The binder covered a patch of the penicillinase repressor made mostly of β-strands, with helical residues along one side. The patch offered exposed backbone for strand pairing, nonpolar side chains to pack against and polar groups for hydrogen bonds.

Target sequence: MAGLSNKYNLTKREKEIMEVLWTSPKSLVASEIAKKGGGMSLNTVQASLRKLLKNGLIKVNEIVYSGTVLSRSYVPTISPETFEIQRLLSEQKDITTSRFVATLLEQEQEPDKVLNEINELETLLKAKRKELLGE

Starting binder, a minibinder of 85 residues: SSPEQERLARRAARKLERASPETAERYAPKFLALYLFEGGDPDDPEPPDSVDLGSREAMVRSVEKAARRAREESVRAILDELEAE

Backbone model:
């Protein structure tokens, strides 16, 4: 019931952390995230980072010094666009990948663009079928 | 961790305990990076967000823990570099 959908259902603080990471050109340590996130406490950030790591939405990028302290820096593993798609799919129990794609094609109002998208999808689906069937 | 890995971890700890401050500063982070990037025993506690290396004792304990949890090949490679000094 709540399988993969739970990892995309973020608290407010977790969303703030992801936004800070997505807008940063570099990896950030917890203290930098706390500053950029509008004054979140370091403890709150550290607890949220642990959950985000466990769910695979961020990863440790490198180890950086601050005086005698070594800290982990973090980057997202997923783009904001991909995250939103995955979140939508996880929240809508009745929507399948095929229904989602069909809905996106319905949004495009230019027939030539829709036909081009259909042709590209057919090519990708043929390739995927071959891969799965071992051809 | 294997008995071989535990021996490597103790060797790394002993080497760094006896090392010059310059050598310890160079190599402790290498061992700790293995720990902080995962790849250890799933039964071990989650790595911390940060580690304070301000005392020799804390550094040695942290390195031994890291070397015990990280991939044996990676620990051996770092230890070989350290022992070649």
């Amino acid at each position: 019931m709540a399988g993969l959908s739970n990892k995309y259902n973020l608290t407010k603080r977790e969303k703030e952390i992801m936004e800070v990471l997505w807008t940063s050109p570099k990896s950030l340590v917890a203290s930098e995230i706390a500053k950029k996130g509008g004054g979140m406490s370091l403890n709150t950030v550290q607890a949220s980072l642990r959950k985000l790591l466990k769910n695979g939405l961020i990863k440790v990028n490198e180890i950086v010094y601050s005086g005698t302290v070594l800290s982990r820096s973090y980057v997202p593993t997923i783009s904001p666009e991909t995250f939103e798609i995955q979140r939508l799919l996880s929240e809508q129990k009745d929507i399948t990948t095929s229904r989602f794609v069909a809905t996106l094609l319905e949004q495009e109002q230019e027939p030539d663009k829709v036909l081009n998208e259909i042709n590209e999808l057919e090519t990708l689906l043929k390739a995927k079928r071959k891969e799965l069937l071992g051809e | 961790s294997s008995p071989e890995q535990e021996r490597l971890a103790r060797r790394a700890a002993r080497k760094l305990e006896r090392a010059s401050p310059e050598t310890a500063e160079r190599y402790a982070p290498k061992f700790l990076a293995l720990y902080l990037f995962e790849g250890g025993d799933p039964d071990d506690p989650e790595p911390p967000d940060s580690v304070d290396l301000g005392s020799r004792e804390a550094m040695v304990r942290s390195v031994e823990k890291a070397a015990r949890r990280a991939r044996e090949e990676s620990v051996r490679a770092i230890l070989d570099e350290l022992e070649a000094e």

All structures and binding effects described here were computed rather than measured, so even the most plausible remain predictions.

In the starting model, the binder's short strand and its flanking residues ran alongside the target, with backbone hydrogen bonds joining binder D49, V51 and L53 to target R72, L70 and T68, respectively. Binder D49 also hydrogen-bonded to target Q46 and Y74, and binder D52 to target T68. The binder's second helix laid P29, L32, L36 and F37 over target V60, E62, I63, Y65, L70 and R72. Each step mutated the best binder so far, called the working design, and was judged against it.

The first step, P47K, was predicted to be neutral. This proline, in the loop leading into the binder's strand, only grazed target R72, whereas the lysine variant made a backbone hydrogen bond to it. Binder D43 and D44 also picked up contacts, but binder L36 lost its packing against R72. The changes may have offset one another, and the starting sequence remained the working design.

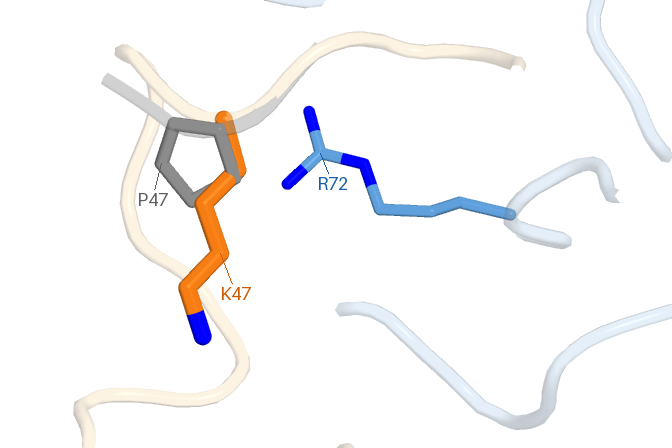
P47K beside target R72, with the old side chain in gray, the new one in orange and target residues in blue. Throughout, dashed lines are the polar contacts of just the one model drawn; the discussion ignores those that don't recur across predictions.

V51N brought a large predicted loss. Valine had sat in the binder's strand, pairing through its backbone with target L70, and with asparagine the complex could not be modelled reliably. Although any residue but proline offers the same backbone groups, a β-branched valine favors an extended chain far more than asparagine does. The mutation may therefore have undermined the strand itself.

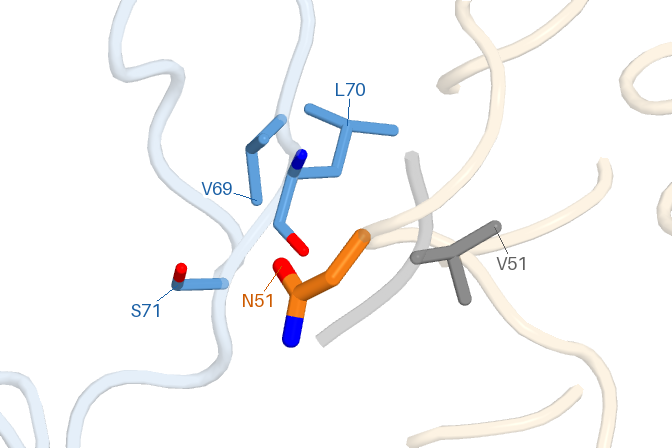
V51N, overlaid on the earlier design's pose, with target V69, L70 and S71.

P47E was predicted to be deleterious. A negative charge near target R72 might look attractive, but the proline's light touch on that arginine gave way to an uncertain binding arrangement. So slight an original contact does not explain the loss.

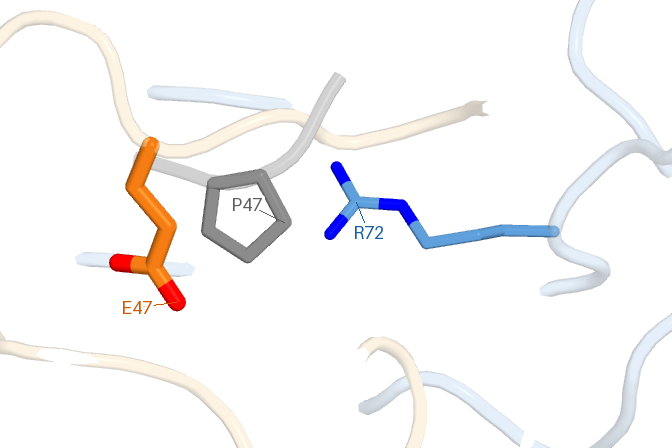
P47E, superimposed on the earlier design's pose, near target R72.

L36E was predicted to impair binding. From the binder's second helix, leucine had rested against target I63 and R72, and the glutamate variant had no dependable placement. Glutamate can pair with arginine, but a charge beside isoleucine would probably give up water while replacing little of leucine's nonpolar packing.

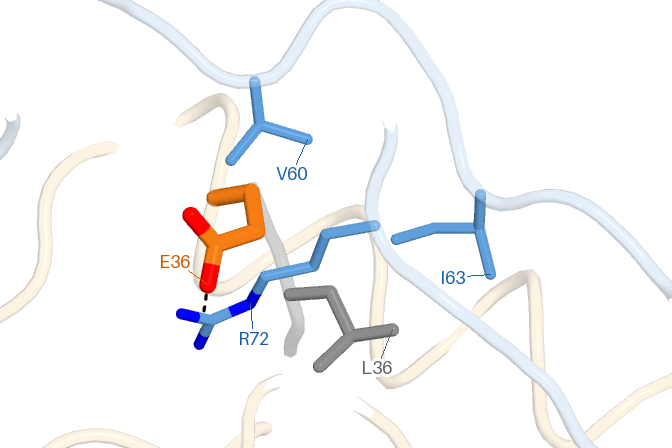
L36E with target V60, I63 and R72.

P48A, back in the binder's loop, was predicted to be damaging. This proline had only brushed target R72, and the alanine variant's position on the target was unclear. Because proline restricts backbone rotation, it may have served mainly to steady the approach to the strand.

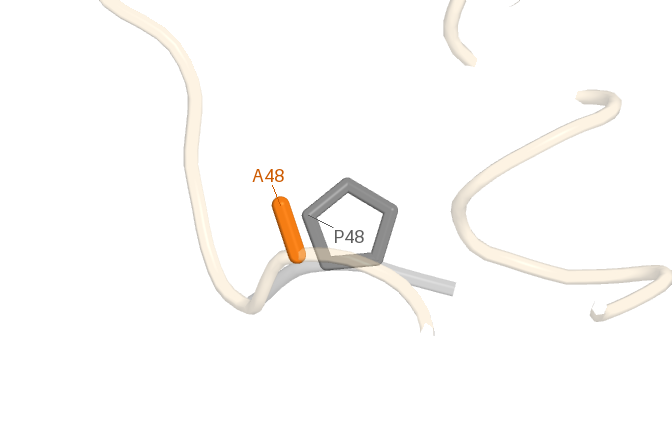
P48A, with no target residue near enough to be drawn.

L36V produced a predicted loss. The side chain stayed hydrophobic, yet leucine's contacts with target I63 and R72 were not replaced by any trustworthy arrangement. Valine is shorter and less comfortable in a helix. Together with L36E, this suggested that the position needed reach as well as nonpolar character.

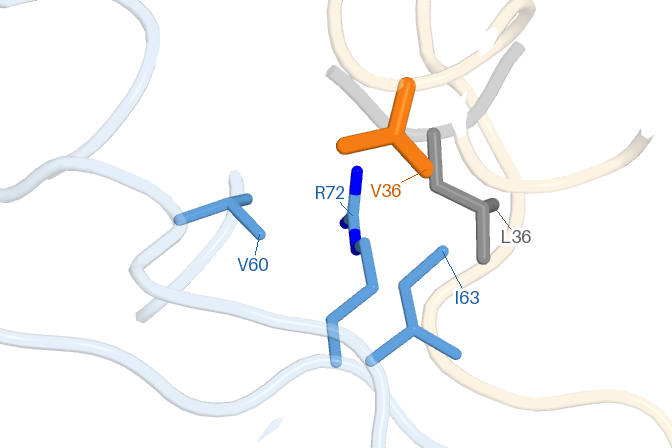
L36V alongside target V60, I63 and R72.

D49Q was predicted to be strongly deleterious. At the entrance to the binder's strand, aspartate had hydrogen-bonded to target Q46 and Y74, packed against Q46 and paired with the backbone of target R72. The glutamine variant could not be placed with confidence. Being longer and uncharged, glutamine probably could not reproduce a network built around a short carboxylate.

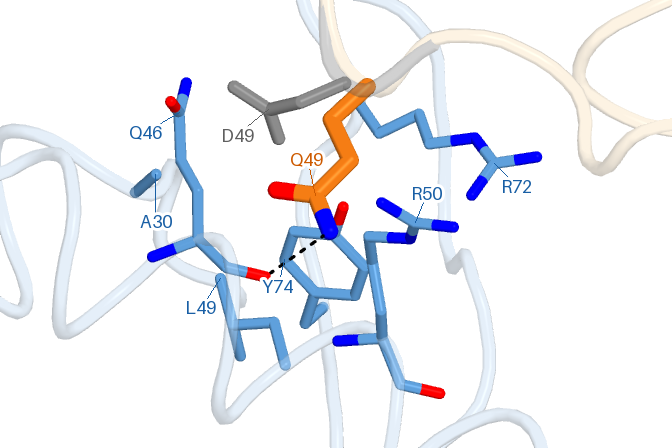
D49Q among target A30, Q46, L49, R50, R72 and Y74.

V51G was predicted to impair binding severely. Valine's backbone pairing with target L70 gave way to a poorly defined complex. Glycine has no side chain and great conformational freedom, which would make it costly to hold this stretch of the binder extended.

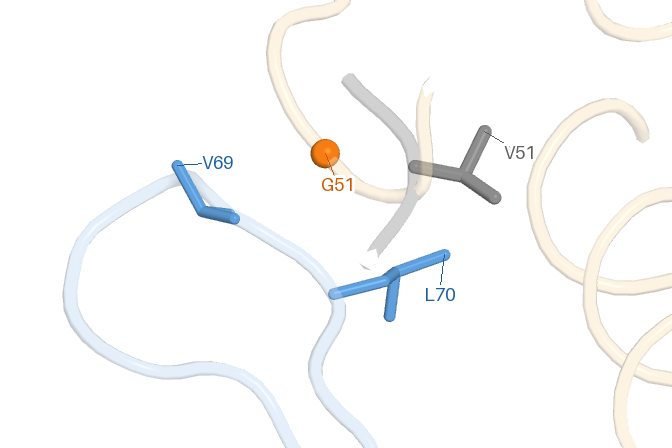
V51G next to target V69 and L70.

K15R+Y27F+D80A was predicted to be beneficial and became the working design. The positions lay in the binder's first, second and fourth helices, and none made steady contact with the target before or after, so direct contacts do not explain the gain. The mutations kept a positive charge, removed a hydroxyl and introduced a helix-favoring alanine, respectively. They may have helped the binder's fold, but no single one could be credited.

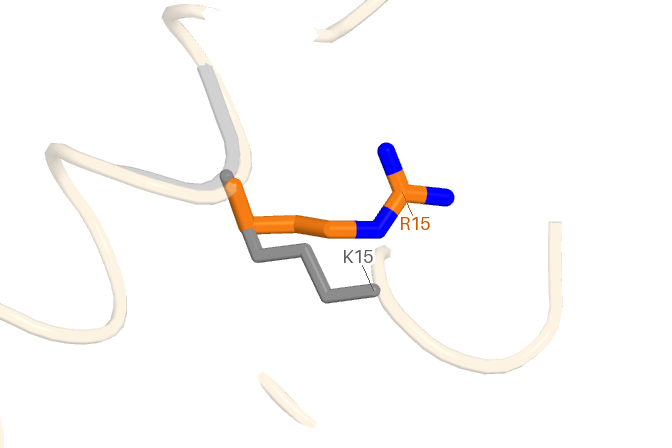
K15R, with the old binder overlaid on the new pose and no target residue close enough to show.

V51Y was predicted to be deleterious. Tyrosine kept valine's backbone hydrogen bonding to target L70, but the surrounding contacts shifted. Binder P29 and L53 lost their packing against L70, while binder L36 gained contact with it and a backbone hydrogen bond to target R72. Tyrosine suits strands, which may have preserved the pairing, while its bulky ring may have disturbed its neighbors.

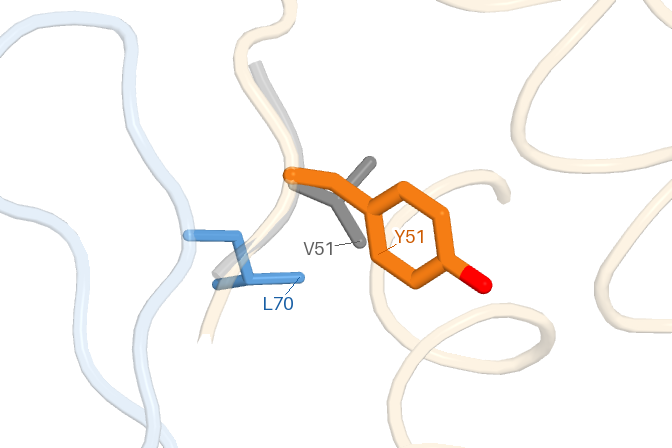
V51Y with target L70.

V51A led to a large predicted loss. Where valine had paired with target L70, alanine left no reliable model of the complex. It is nonpolar, but small and more at home in helices. Across the replacements at this position, the pattern suggested a need for a strand-favoring hydrophobic residue of moderate size.

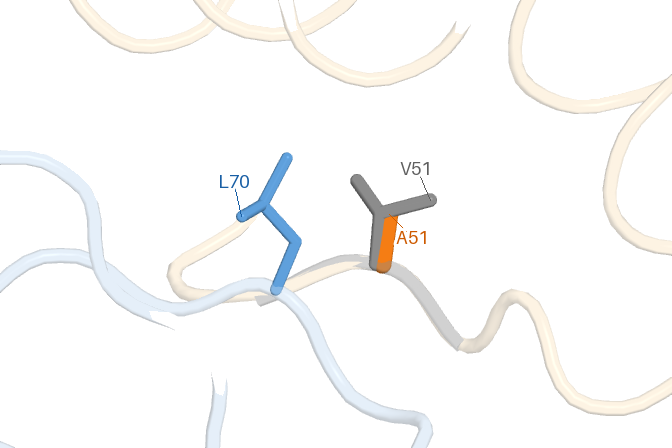
V51A beside target L70.

L53A was predicted to be damaging. Just beyond the binder's strand, leucine had lain against target Y65 and L70. Alanine retained the L70 contact and the backbone bond to target T68, but no longer reached Y65. Binder D52 also lost its hold on target T68 and V69, and binder P29 its contact with L70. New contacts from binder S50 and G54 apparently did not make up for the thinner packing.

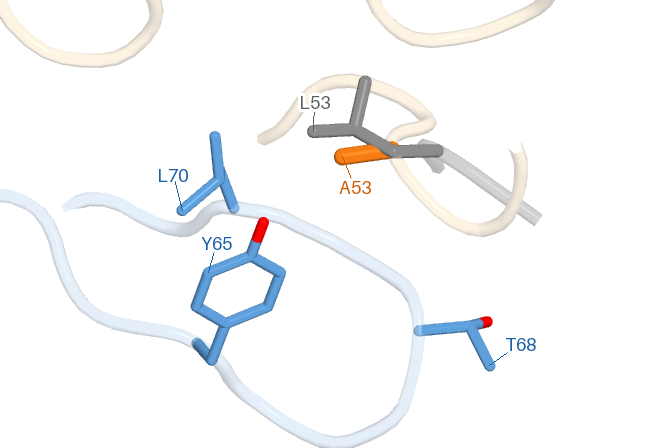
L53A with target Y65, T68 and L70.

P29K+E46D+L53K was predicted to be highly deleterious. Binder P29 and L53 had both covered target Y65 and L70, and binder E46, in the loop, had touched target R50. The variant had no credible placement. Putting two positive charges on a largely nonpolar patch is a plausible cause, although the shorter acid at position 46 could also have contributed. The working design stayed as it was.

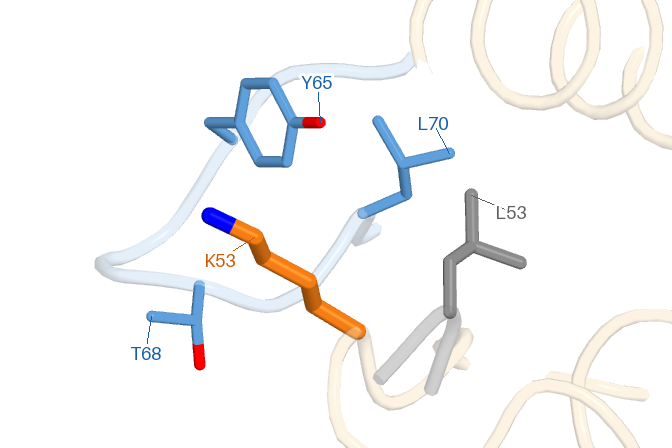
L53K, one of the combined mutations, with target Y65, T68 and L70.

Y35W was predicted to improve binding and was carried forward. Neither tyrosine nor tryptophan at this position in the binder's second helix touched the target steadily. The larger ring may have improved packing within the binder, supporting neighboring L36 and F37, but the contacts themselves offer no explanation.

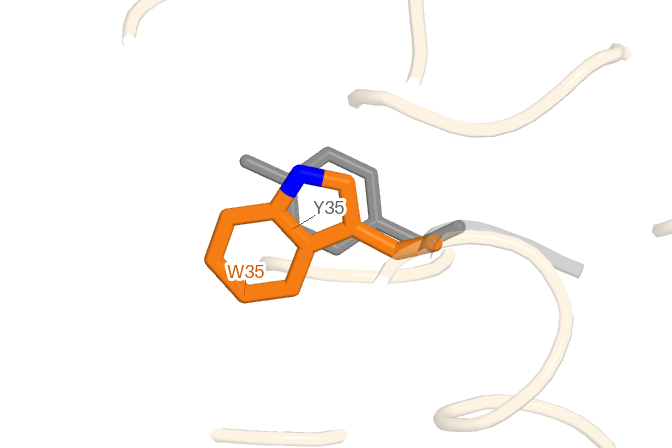
Y35W, with no target residue within drawing range.

P47K, now applied to the updated working design, gave a predicted loss. Proline had made glancing contacts with target R50 and R72, and the lysine variant again formed a backbone hydrogen bond to R72. Binder P42 and D43 gained contacts, while binder L36 again lost its packing against R72. This time binder L53 also came away from target L70, which may have tipped the balance. A mutation tolerated in one background need not be tolerated in another.

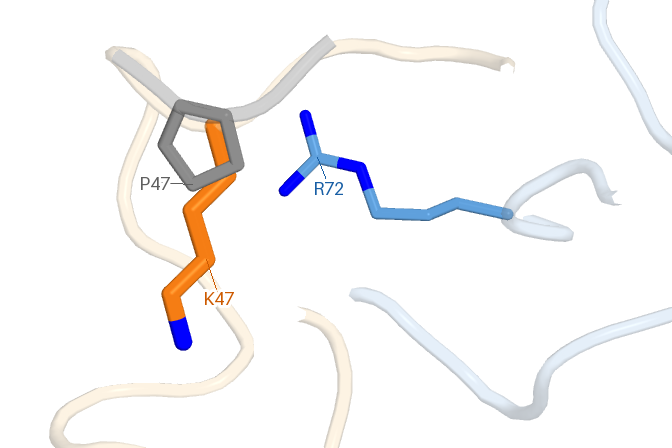
P47K in the updated working design, with target R72.

S50K was predicted to be tolerated, without an advantage, and was not kept. Serine in the binder's strand had touched target S71, and lysine touched both S71 and V69. Side chains alternate direction along a strand, so this one would face away from that of binder V51, perhaps into more open space.

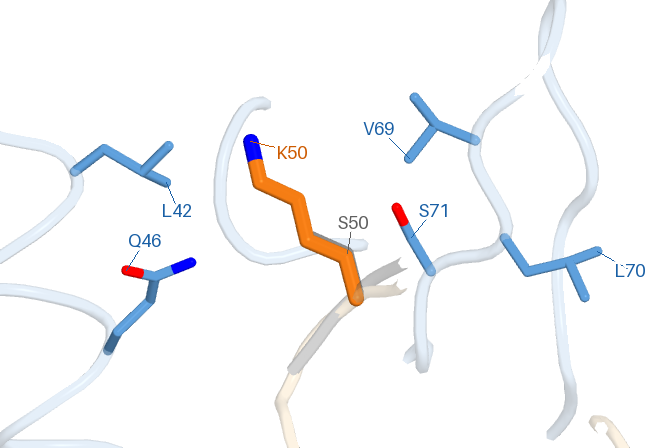
S50K with target L42, Q46, V69, L70 and S71.

P29V was predicted to be advantageous and joined the working design. In the preceding model, this proline in the binder's second helix had contacted only target Y65, whereas valine reached both Y65 and L70. Binder E25 also gained packing and a hydrogen bond with Y65, and binder A33 settled against target I63. Valine supplies branched nonpolar surface and restores the backbone NH that proline lacks, so it may have let the helix sit more closely on the target.

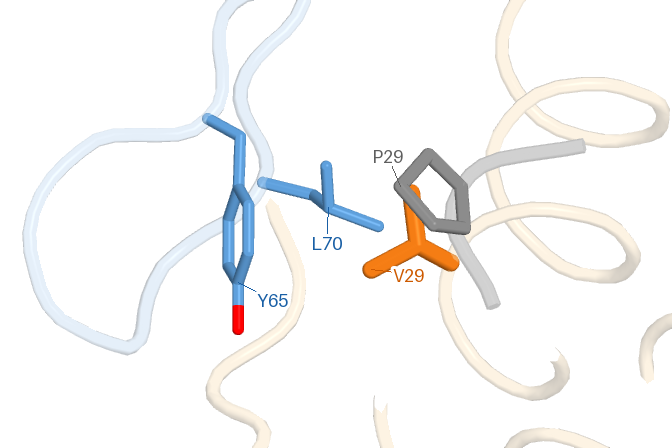
P29V with target Y65 and L70.

The best design overall therefore carried K15R+Y27F+P29V+Y35W+D80A. It showed a large predicted gain over the start, and its interface was modelled with confidence. Of the mutated residues, only V29 made steady contact with the target.

Final sequence: SSPEQERLARRAARRLERASPETAERFAVKFLALWLFEGGDPDDPEPPDSVDLGSREAMVRSVEKAARRAREESVRAILAELEAE

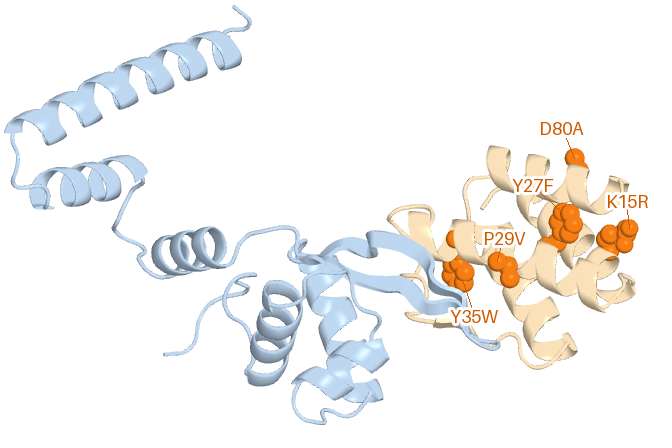
The whole final complex, with the target in pale blue, the binder in pale orange and side chains that differ from the start as orange spheres.

For this target, the predictions favor a binder that pairs its backbone with target T68, L70 and R72. They favor aspartate at binder position 49 to meet target Q46 and Y74, compact strand-forming valine at 51, and a nonpolar side chain with leucine's reach at 53. Binder position 50 appears more permissive, accepting serine or lysine.

Beside the strand, they favor a hydrophobic helix face, with valine at binder position 29 against target Y65 and L70, and leucine at 36 against target I63 and R72. Binder L32, A33 and F37 completed that face in the final model, while binder E25 and D52 hydrogen-bonded to target Y65 and T68, and binder E46 formed a salt bridge with target R72. None of these supporting residues was tested alone. The predictions also favor keeping the loop prolines at binder positions 47 and 48, along with W35 and the combination of R15, F27 and A80, which lay outside the interface.

They argue against shortening the nonpolar side chains at binder positions 36 and 53, placing charges against the target's hydrophobic patch, swapping binder D49 for a longer neutral amide, or putting a small, polar or bulky residue in place of binder V51.